Substitutions at the interface of a nanobody and a bacterial DUF4160 protein

The starting design was a nanobody (VHH) of 115 residues, modelled against one face of a bacterial DUF4160 domain-containing protein, where a strand and nearby loops lie beside a helix. Every structure and binding outcome here came from computation, and nothing was measured. Residues are numbered sequentially along each chain, not by an antibody scheme.

Target sequence: MPVVFEKDGYKFFFYSNDHRPVHVHVRHGDGEAVFDVEDGVELRESQSMKVNELSRAQRLAREHRQLIVEKWYEHLG

Starting nanobody: QVQLQESGGGLVQAGGSLRLSCAVSGIIFSRASFYWYRQAPGKQRELVAIITKSGLTVYADSAKGRFTISRDNTKNTVYLQMDNLKPEDTAVYYCNAYLGIDEYWGQGTQVTVSS

The two are predicted to dock like this:
Amino acid sequence: MPVVFEKDGYKFFFYSNDHRPVHVHVRHGDGEAVFDVEDGVELRESQSMKVNELSRAQRLAREHRQLIVEKWYEHLG
Amino acid sequence: QVQLQESGGGLVQAGGSLRLSCAVSGIIFSRASFYWYRQAPGKQRELVAIITKSGLTVYADSAKGRFTISRDNTKNTVYLQMDNLKPEDTAVYYCNAYLGIDEYWGQGTQVTVSS
Repeated sequence: MPVVFEKDGYKFFFYSNDHRPVHVHVRHGDGEAVFDVEDGVELRESQSMKVNELSRAQRLAREHRQLIVEKWYEHLG
Repeated sequence: QVQLQESGGGLVQAGGSLRLSCAVSGIIFSRASFYWYRQAPGKQRELVAIITKSGLTVYADSAKGRFTISRDNTKNTVYLQMDNLKPEDTAVYYCNAYLGIDEYWGQGTQVTVSS
């Protein structure tokens, strides 16, 4: 489970067999979400995340979008 | 020219209901995700509800059970149904959209809930 980065208790990672479109998983506490990052940052899925956690996770994903995409092609592409 | 135009705000007594609308033009509505934010006087803007392009919805704890976000692709309109309103819901409500890397904001509509 490659970790892309971790900040403020948010862990961004891939599963080793993930498929396109380019996306990233994030965990914070007991919650998890998935963001599609191929064309900007779009929430795909959410489980047990509060809306303020999702807002912060989305901001972090936007700030690090180029890193996420770069790591995707390094690990999965 | 992208436009997000909110409407439906106003003055309502506590316990009442309002339906906010956000009319959207200038983007491909079905490919965008939409957000309702609110900002009360002297407070930071806070996210109230999300509806994604796939129809996934997420609500702030303060809105759960009372507010419902929805979208109508035939009218290119996003709604926020607000029931059982409380004075604490008094704020300017903003429609926000994401399409790809682009972000768009409406001008806001005032909601005032009297006790």

The nanobody's framework residue Leu47 and its CDR2 residues Ile50 and Val58 gathered around the target's helical Val51, with Val58 also reaching Leu54. Thr52 and Leu56 of CDR2 rested on Leu43 in the target's strand. In CDR1, Ser33 and Tyr35 hydrogen-bonded to the target's Glu42 and Gln58, respectively, while Tyr98 of CDR3 lay against its Arg62. This design was the first baseline, and each mutant was built from and compared with the best design so far.

1. I101D changed a CDR3 isoleucine that only grazed the target's Gly40. Computed binding went up sharply, and the mutant became the baseline. Asp101 formed a salt bridge with the target's Arg65, and the nanobody's Tyr35 gained a hydrogen bond to Arg62. An underused greasy side chain had probably given way to a charge that suited this arginine-bearing edge.

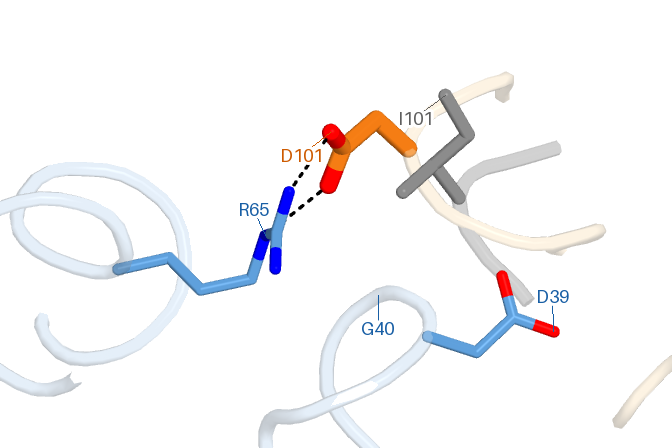
I101D near the target's Asp39, Gly40 and Arg65, with the old side chain gray, the new one orange and target residues blue. Here and below, any dashes link polar atoms that lie close in one sampled model; the text counts only contacts that most of the models share.

2. Y98Q replaced the CDR3 ring that lay against the target's Arg62. Predicted binding was reduced. Gln98 hydrogen-bonded to the target's Gln58, but Tyr35 lost its bond to Arg62. An aromatic face can lie flat along an arginine, and a small polar contact apparently could not make up for that.

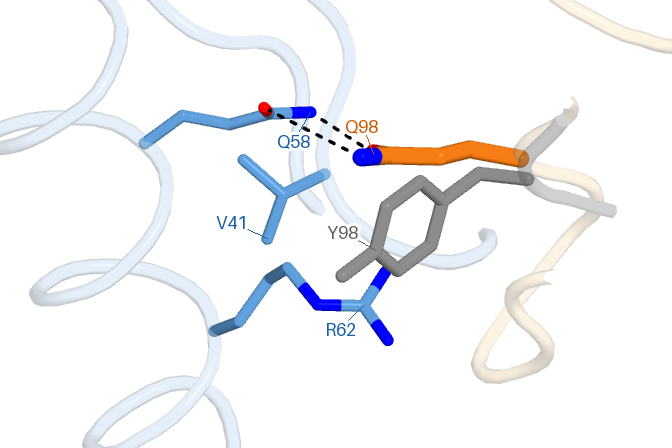
Y98Q with the target's Val41, Gln58 and Arg62.

3. Y59W enlarged a CDR2 residue that scarcely reached the target's Val51. The mutant was inferior by the score. Trp59 remained just as peripheral, while Tyr35 and Leu47 gained packing on the target's Gln58 and Ser55, so the contacts did not explain the decline.

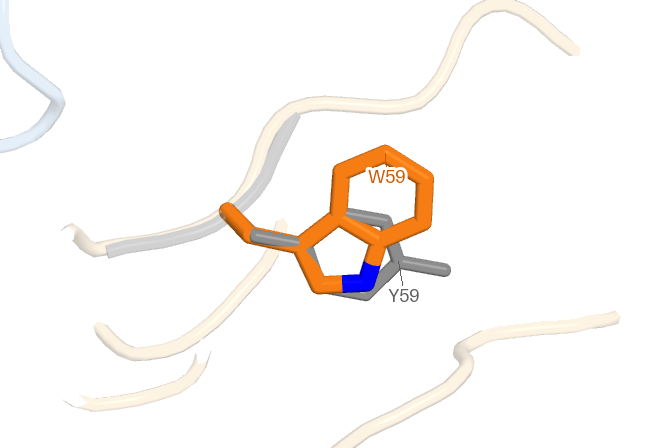
Y59W, with no target residue close enough to be drawn.

4. S33A+S54T altered two nanobody serines near the target's Glu42: Ser33 hydrogen-bonded to it, and Ser54 in CDR2 brushed it. Computed binding went down. Ala33 kept only a faint touch, and Thr54 had no steady contact. Removing the hydroxyl at position 33 may have been the cost, though neither substitution was tested alone.

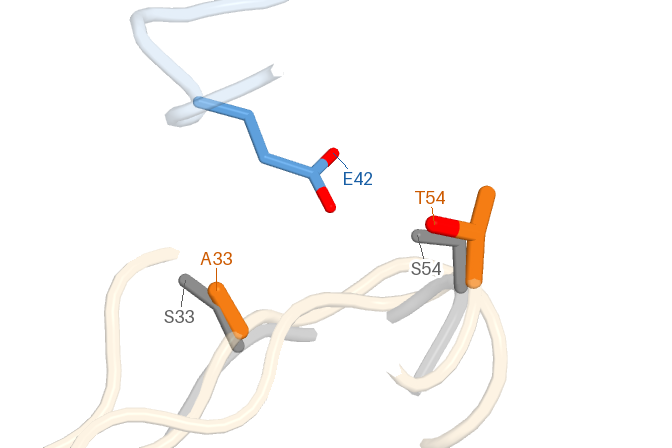
S33A+S54T beside the target's Glu42.

5. T52V swapped a hydroxyl for a methyl on a CDR2 residue that packed against the target's Glu42 in this baseline. Predicted binding was essentially unchanged, and the substitution was not kept. Val52 packed in the same way, suggesting that shape mattered more here than the hydroxyl.

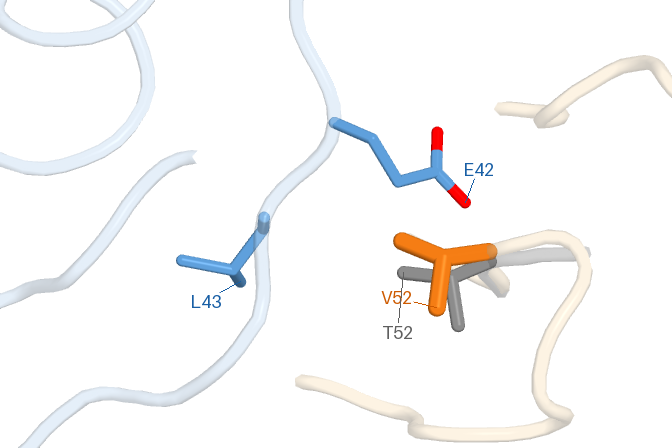
T52V with the target's Glu42 and Leu43.

6. Y59F removed the hydroxyl from the tyrosine at the fringe of the target's Val51. The score rated it level with the baseline, which stayed in place. Phe59 was still marginal, and new packing by the nanobody's Tyr35 on Gln58 and Ala60 on Val51 brought no clear benefit. The hydroxyl seemed dispensable.

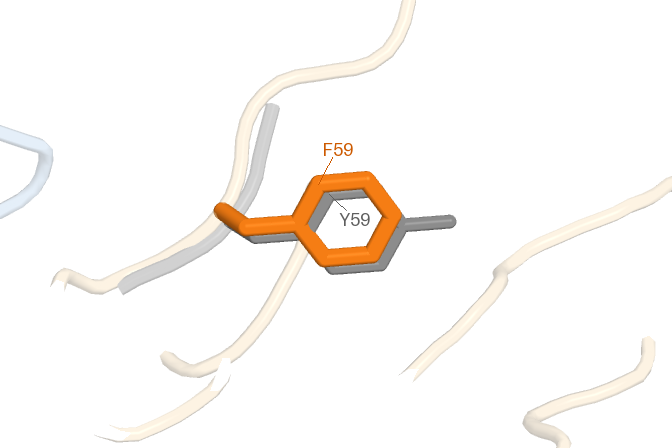
Y59F, with no target residue near enough to show.

7. Y35D put a short acid in place of the CDR1 tyrosine that hydrogen-bonded to the target's Gln58 and Arg62. It was predicted to destabilize the complex. Asp35 hardly reached Gln58, and the nanobody lost both the Ser33 bond to Glu42 and the Ile50 packing on Val51. Its Lys53 gained salt bridges to Asp39 and Glu42, and Thr52 bonded to Glu42, but these evidently did not compensate. Aspartate was probably too short to span the gap to the helix.

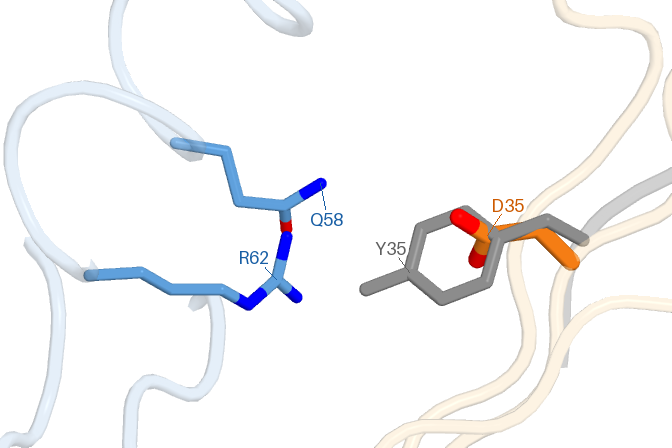
Y35D facing the target's Gln58 and Arg62.

8. F34I+E103D changed a CDR1 and a CDR3 residue, neither in steady contact with the target. Computed binding fell steeply. Asp103 formed a salt bridge with the target's Arg62 and Tyr98 gained packing on Val41, while Tyr35 lost its bond to Arg62. Ile34 made no steady contact either. Phe34 may have supported the nanobody's own fold, but the pair left that uncertain.

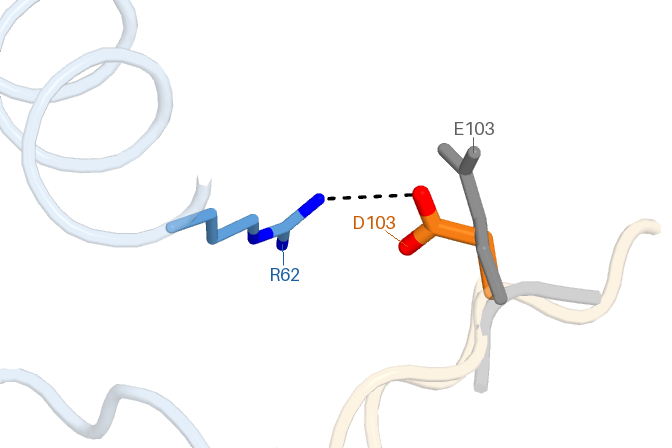
E103D next to the target's Arg62.

9. Y98Q+G100R+E103D changed three CDR3 residues: the tyrosine on the target's Arg62, a glycine skimming its Asp39–Val41 loop, and the unengaged glutamate. Predicted binding was greatly reduced. Arg100 packed and paired with Asp39, Gln98 and Asp103 both engaged Arg62, and Lys53 paired with Glu42. However, Tyr35 let go of Arg62, and Ile50 no longer packed on Val51. Since Y98Q had been unfavorable alone, losing the ring was a plausible contributor.

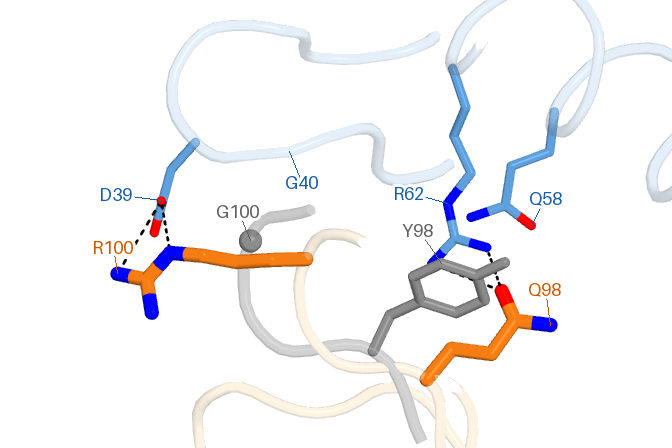
G100R and Y98Q with the target's Asp39, Gly40, Gln58 and Arg62.

10. I50V+Y98G shortened the isoleucine on the target's Val51 and removed the ring on its Arg62. The mutant was far inferior by the score. No reliable binding arrangement emerged, so new contacts could not be read. Stripping packing from both ends of the contacted helix may have left too little to hold the nanobody in place.

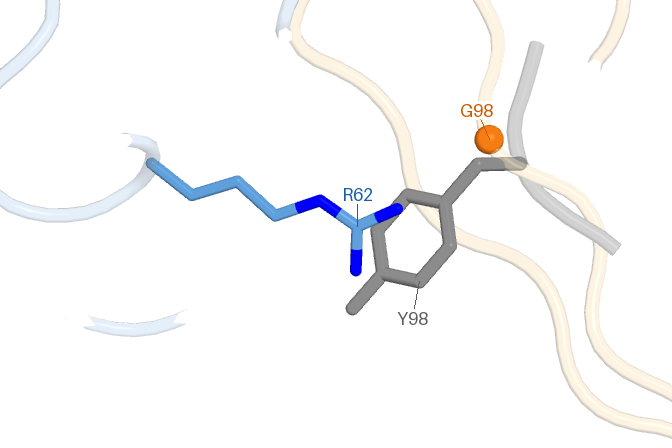
Y98G by the target's Arg62.

11. T52L+S54G+G100D altered the threonine packed on the target's Glu42, the serine grazing it, and the glycine beside the Asp39 loop. Computed binding dropped heavily, and the model did not settle on a trustworthy pose. Asp100 might have been repelled by the target's Asp39, or Leu52 might have crowded the strand, but the effects could not be separated.

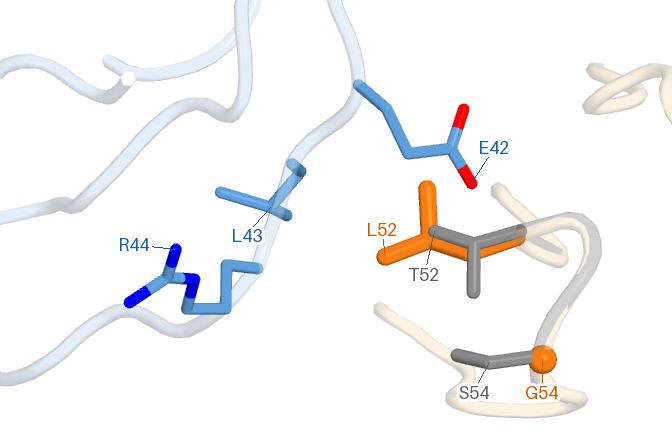
T52L and S54G, overlaid on the baseline's pose, with the target's Glu42, Leu43 and Arg44.

12. S54T+G100R+E103D revisited the serine by the target's Glu42, the glycine by its Asp39 and the free glutamate. Predicted binding was improved, making this the new baseline. Arg100 packed and formed a salt bridge with Asp39, Asp103 paired with Arg62, and Thr54 had no steady contact. Elsewhere, Lys53 paired with the target's Glu42, Leu56 packed on Glu45, and Tyr98 hydrogen-bonded to the Val41 backbone. Ser33 and Thr52 released Glu42, and Tyr35 released Arg62, so those contacts were not indispensable. Mutant 9 had shared the two charged substitutions, which suggested that they paid off with Tyr98 retained, although S54T also differed.

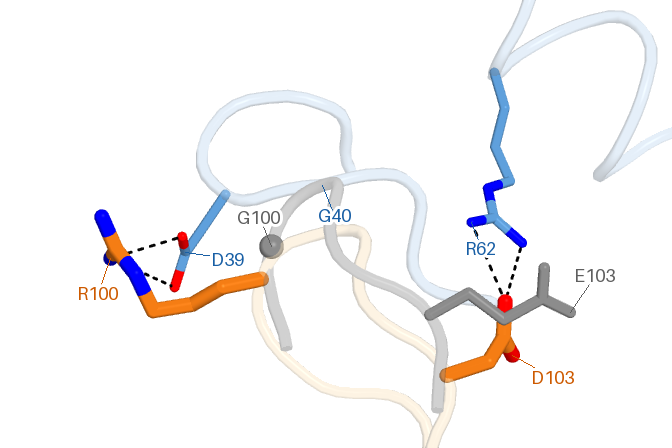
G100R and E103D with the target's Asp39, Gly40 and Arg62.

13. Y35W+I50T+V58M changed the tyrosine bonded to the target's Gln58 and two residues on its Val51–Leu54 patch, where Val58 packed and Ile50 now touched only lightly. The combination was predicted to destabilize the complex severely, and no dependable pose was found. Two larger side chains and a polar one may have spoiled the fit to the helix, with no single cause identifiable.

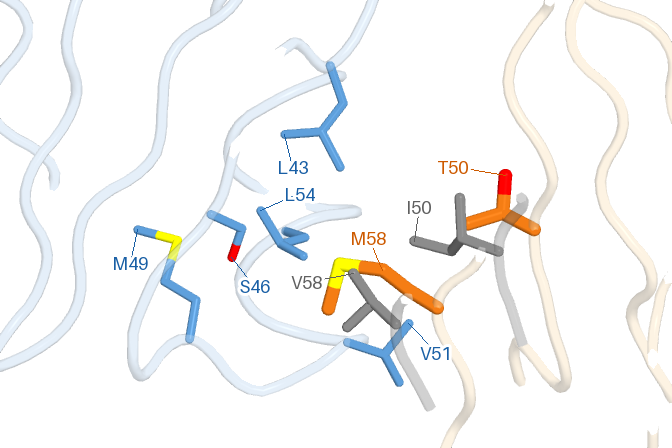
V58M and I50T among the target's Leu43, Ser46, Met49, Val51 and Leu54.

14. Y98K replaced a tyrosine that by then packed on the target's Val41 and Arg62 and bonded to the Val41 backbone. Computed binding went down a long way. Lys98 brought a positive charge close to Arg62, and the nanobody's Asp101 lost a backbone hydrogen bond to that arginine. Repulsion probably compounded the loss of the ring.

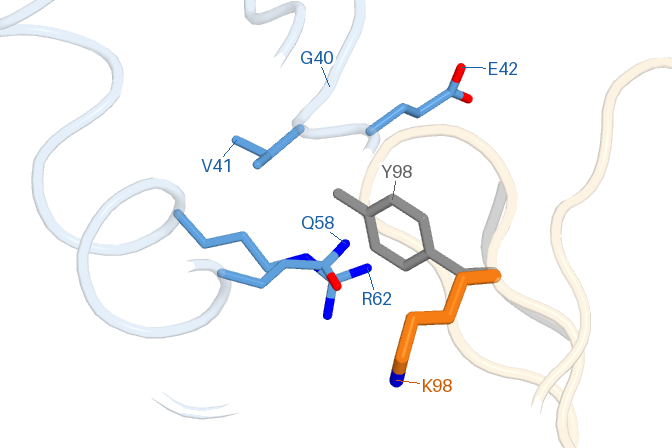
Y98K with the target's Gly40, Val41, Glu42, Gln58 and Arg62.

15. Y59I+R100F changed the peripheral tyrosine near the target's Val51 and the arginine paired with its Asp39. This mutant was superior by the score and became the baseline. Phe100 packed on Asp39 without a salt bridge, Asp101 gained packing on Gly40, and Ile59 stayed marginal. Covering the loop may have mattered more than matching its charge, though the gain could not be assigned to either substitution.

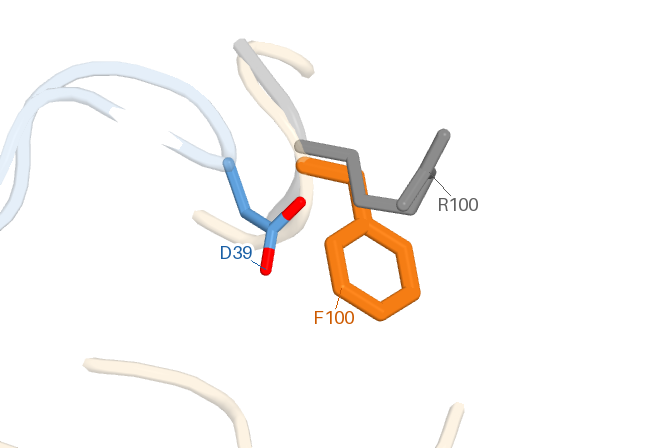
R100F against the target's Asp39.

16. I50V trimmed one methyl group from the CDR2 isoleucine, which in this baseline packed on the target's Val51 and Leu54. Predicted binding was sharply reduced. Val50 made no steady contact, suggesting that isoleucine's extra reach was needed to meet this hydrophobic patch.

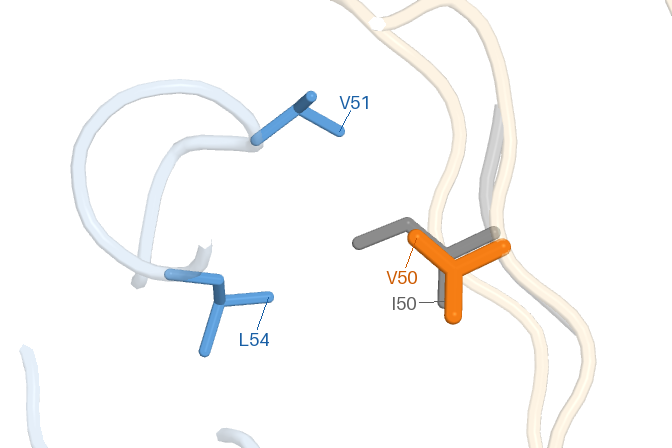
I50V opposite the target's Val51 and Leu54.

The best design overall was mutant 15, carrying S54T+Y59I+G100F+I101D+E103D relative to the start. Its predicted binding was far better than the starting design's, and its interface was modelled with confidence. In that model, Asp101 formed its salt bridge with the target's Arg62, and the framework's Asp61 paired with the target's Lys50.

Final nanobody: QVQLQESGGGLVQAGGSLRLSCAVSGIIFSRASFYWYRQAPGKQRELVAIITKTGLTVIADSAKGRFTISRDNTKNTVYLQMDNLKPEDTAVYYCNAYLFDDDYWGQGTQVTVSS

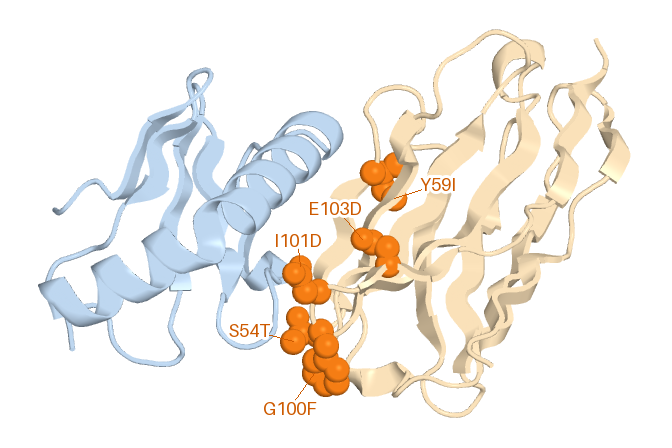
The whole final complex, with the target pale blue, the nanobody pale orange and side chains that differ from the start as orange spheres.

For this target, the predictions favored close hydrophobic packing on Val51, Leu54 and Leu43, supplied by the nanobody's Leu47, Ile50, Thr52, Leu56 and Val58, with the full length of isoleucine at position 50. They favored tyrosine at 35 to reach the target's Gln58, and at 98 to cover Arg62 and bond to the Val41 backbone. The target's arginine edge suited aspartate at nanobody position 101, the clearest single gain, and accepted another at 103. Its acidic side accommodated Lys53 opposite Glu42 and a large residue at 100, arginine or phenylalanine, against Asp39. The predictions argued against shortening Ile50 or Tyr35, removing the Tyr98 ring, placing a positive charge beside the target's Arg62, or putting tryptophan at 59. They also gave little reason to trade established packing for extra salt bridges.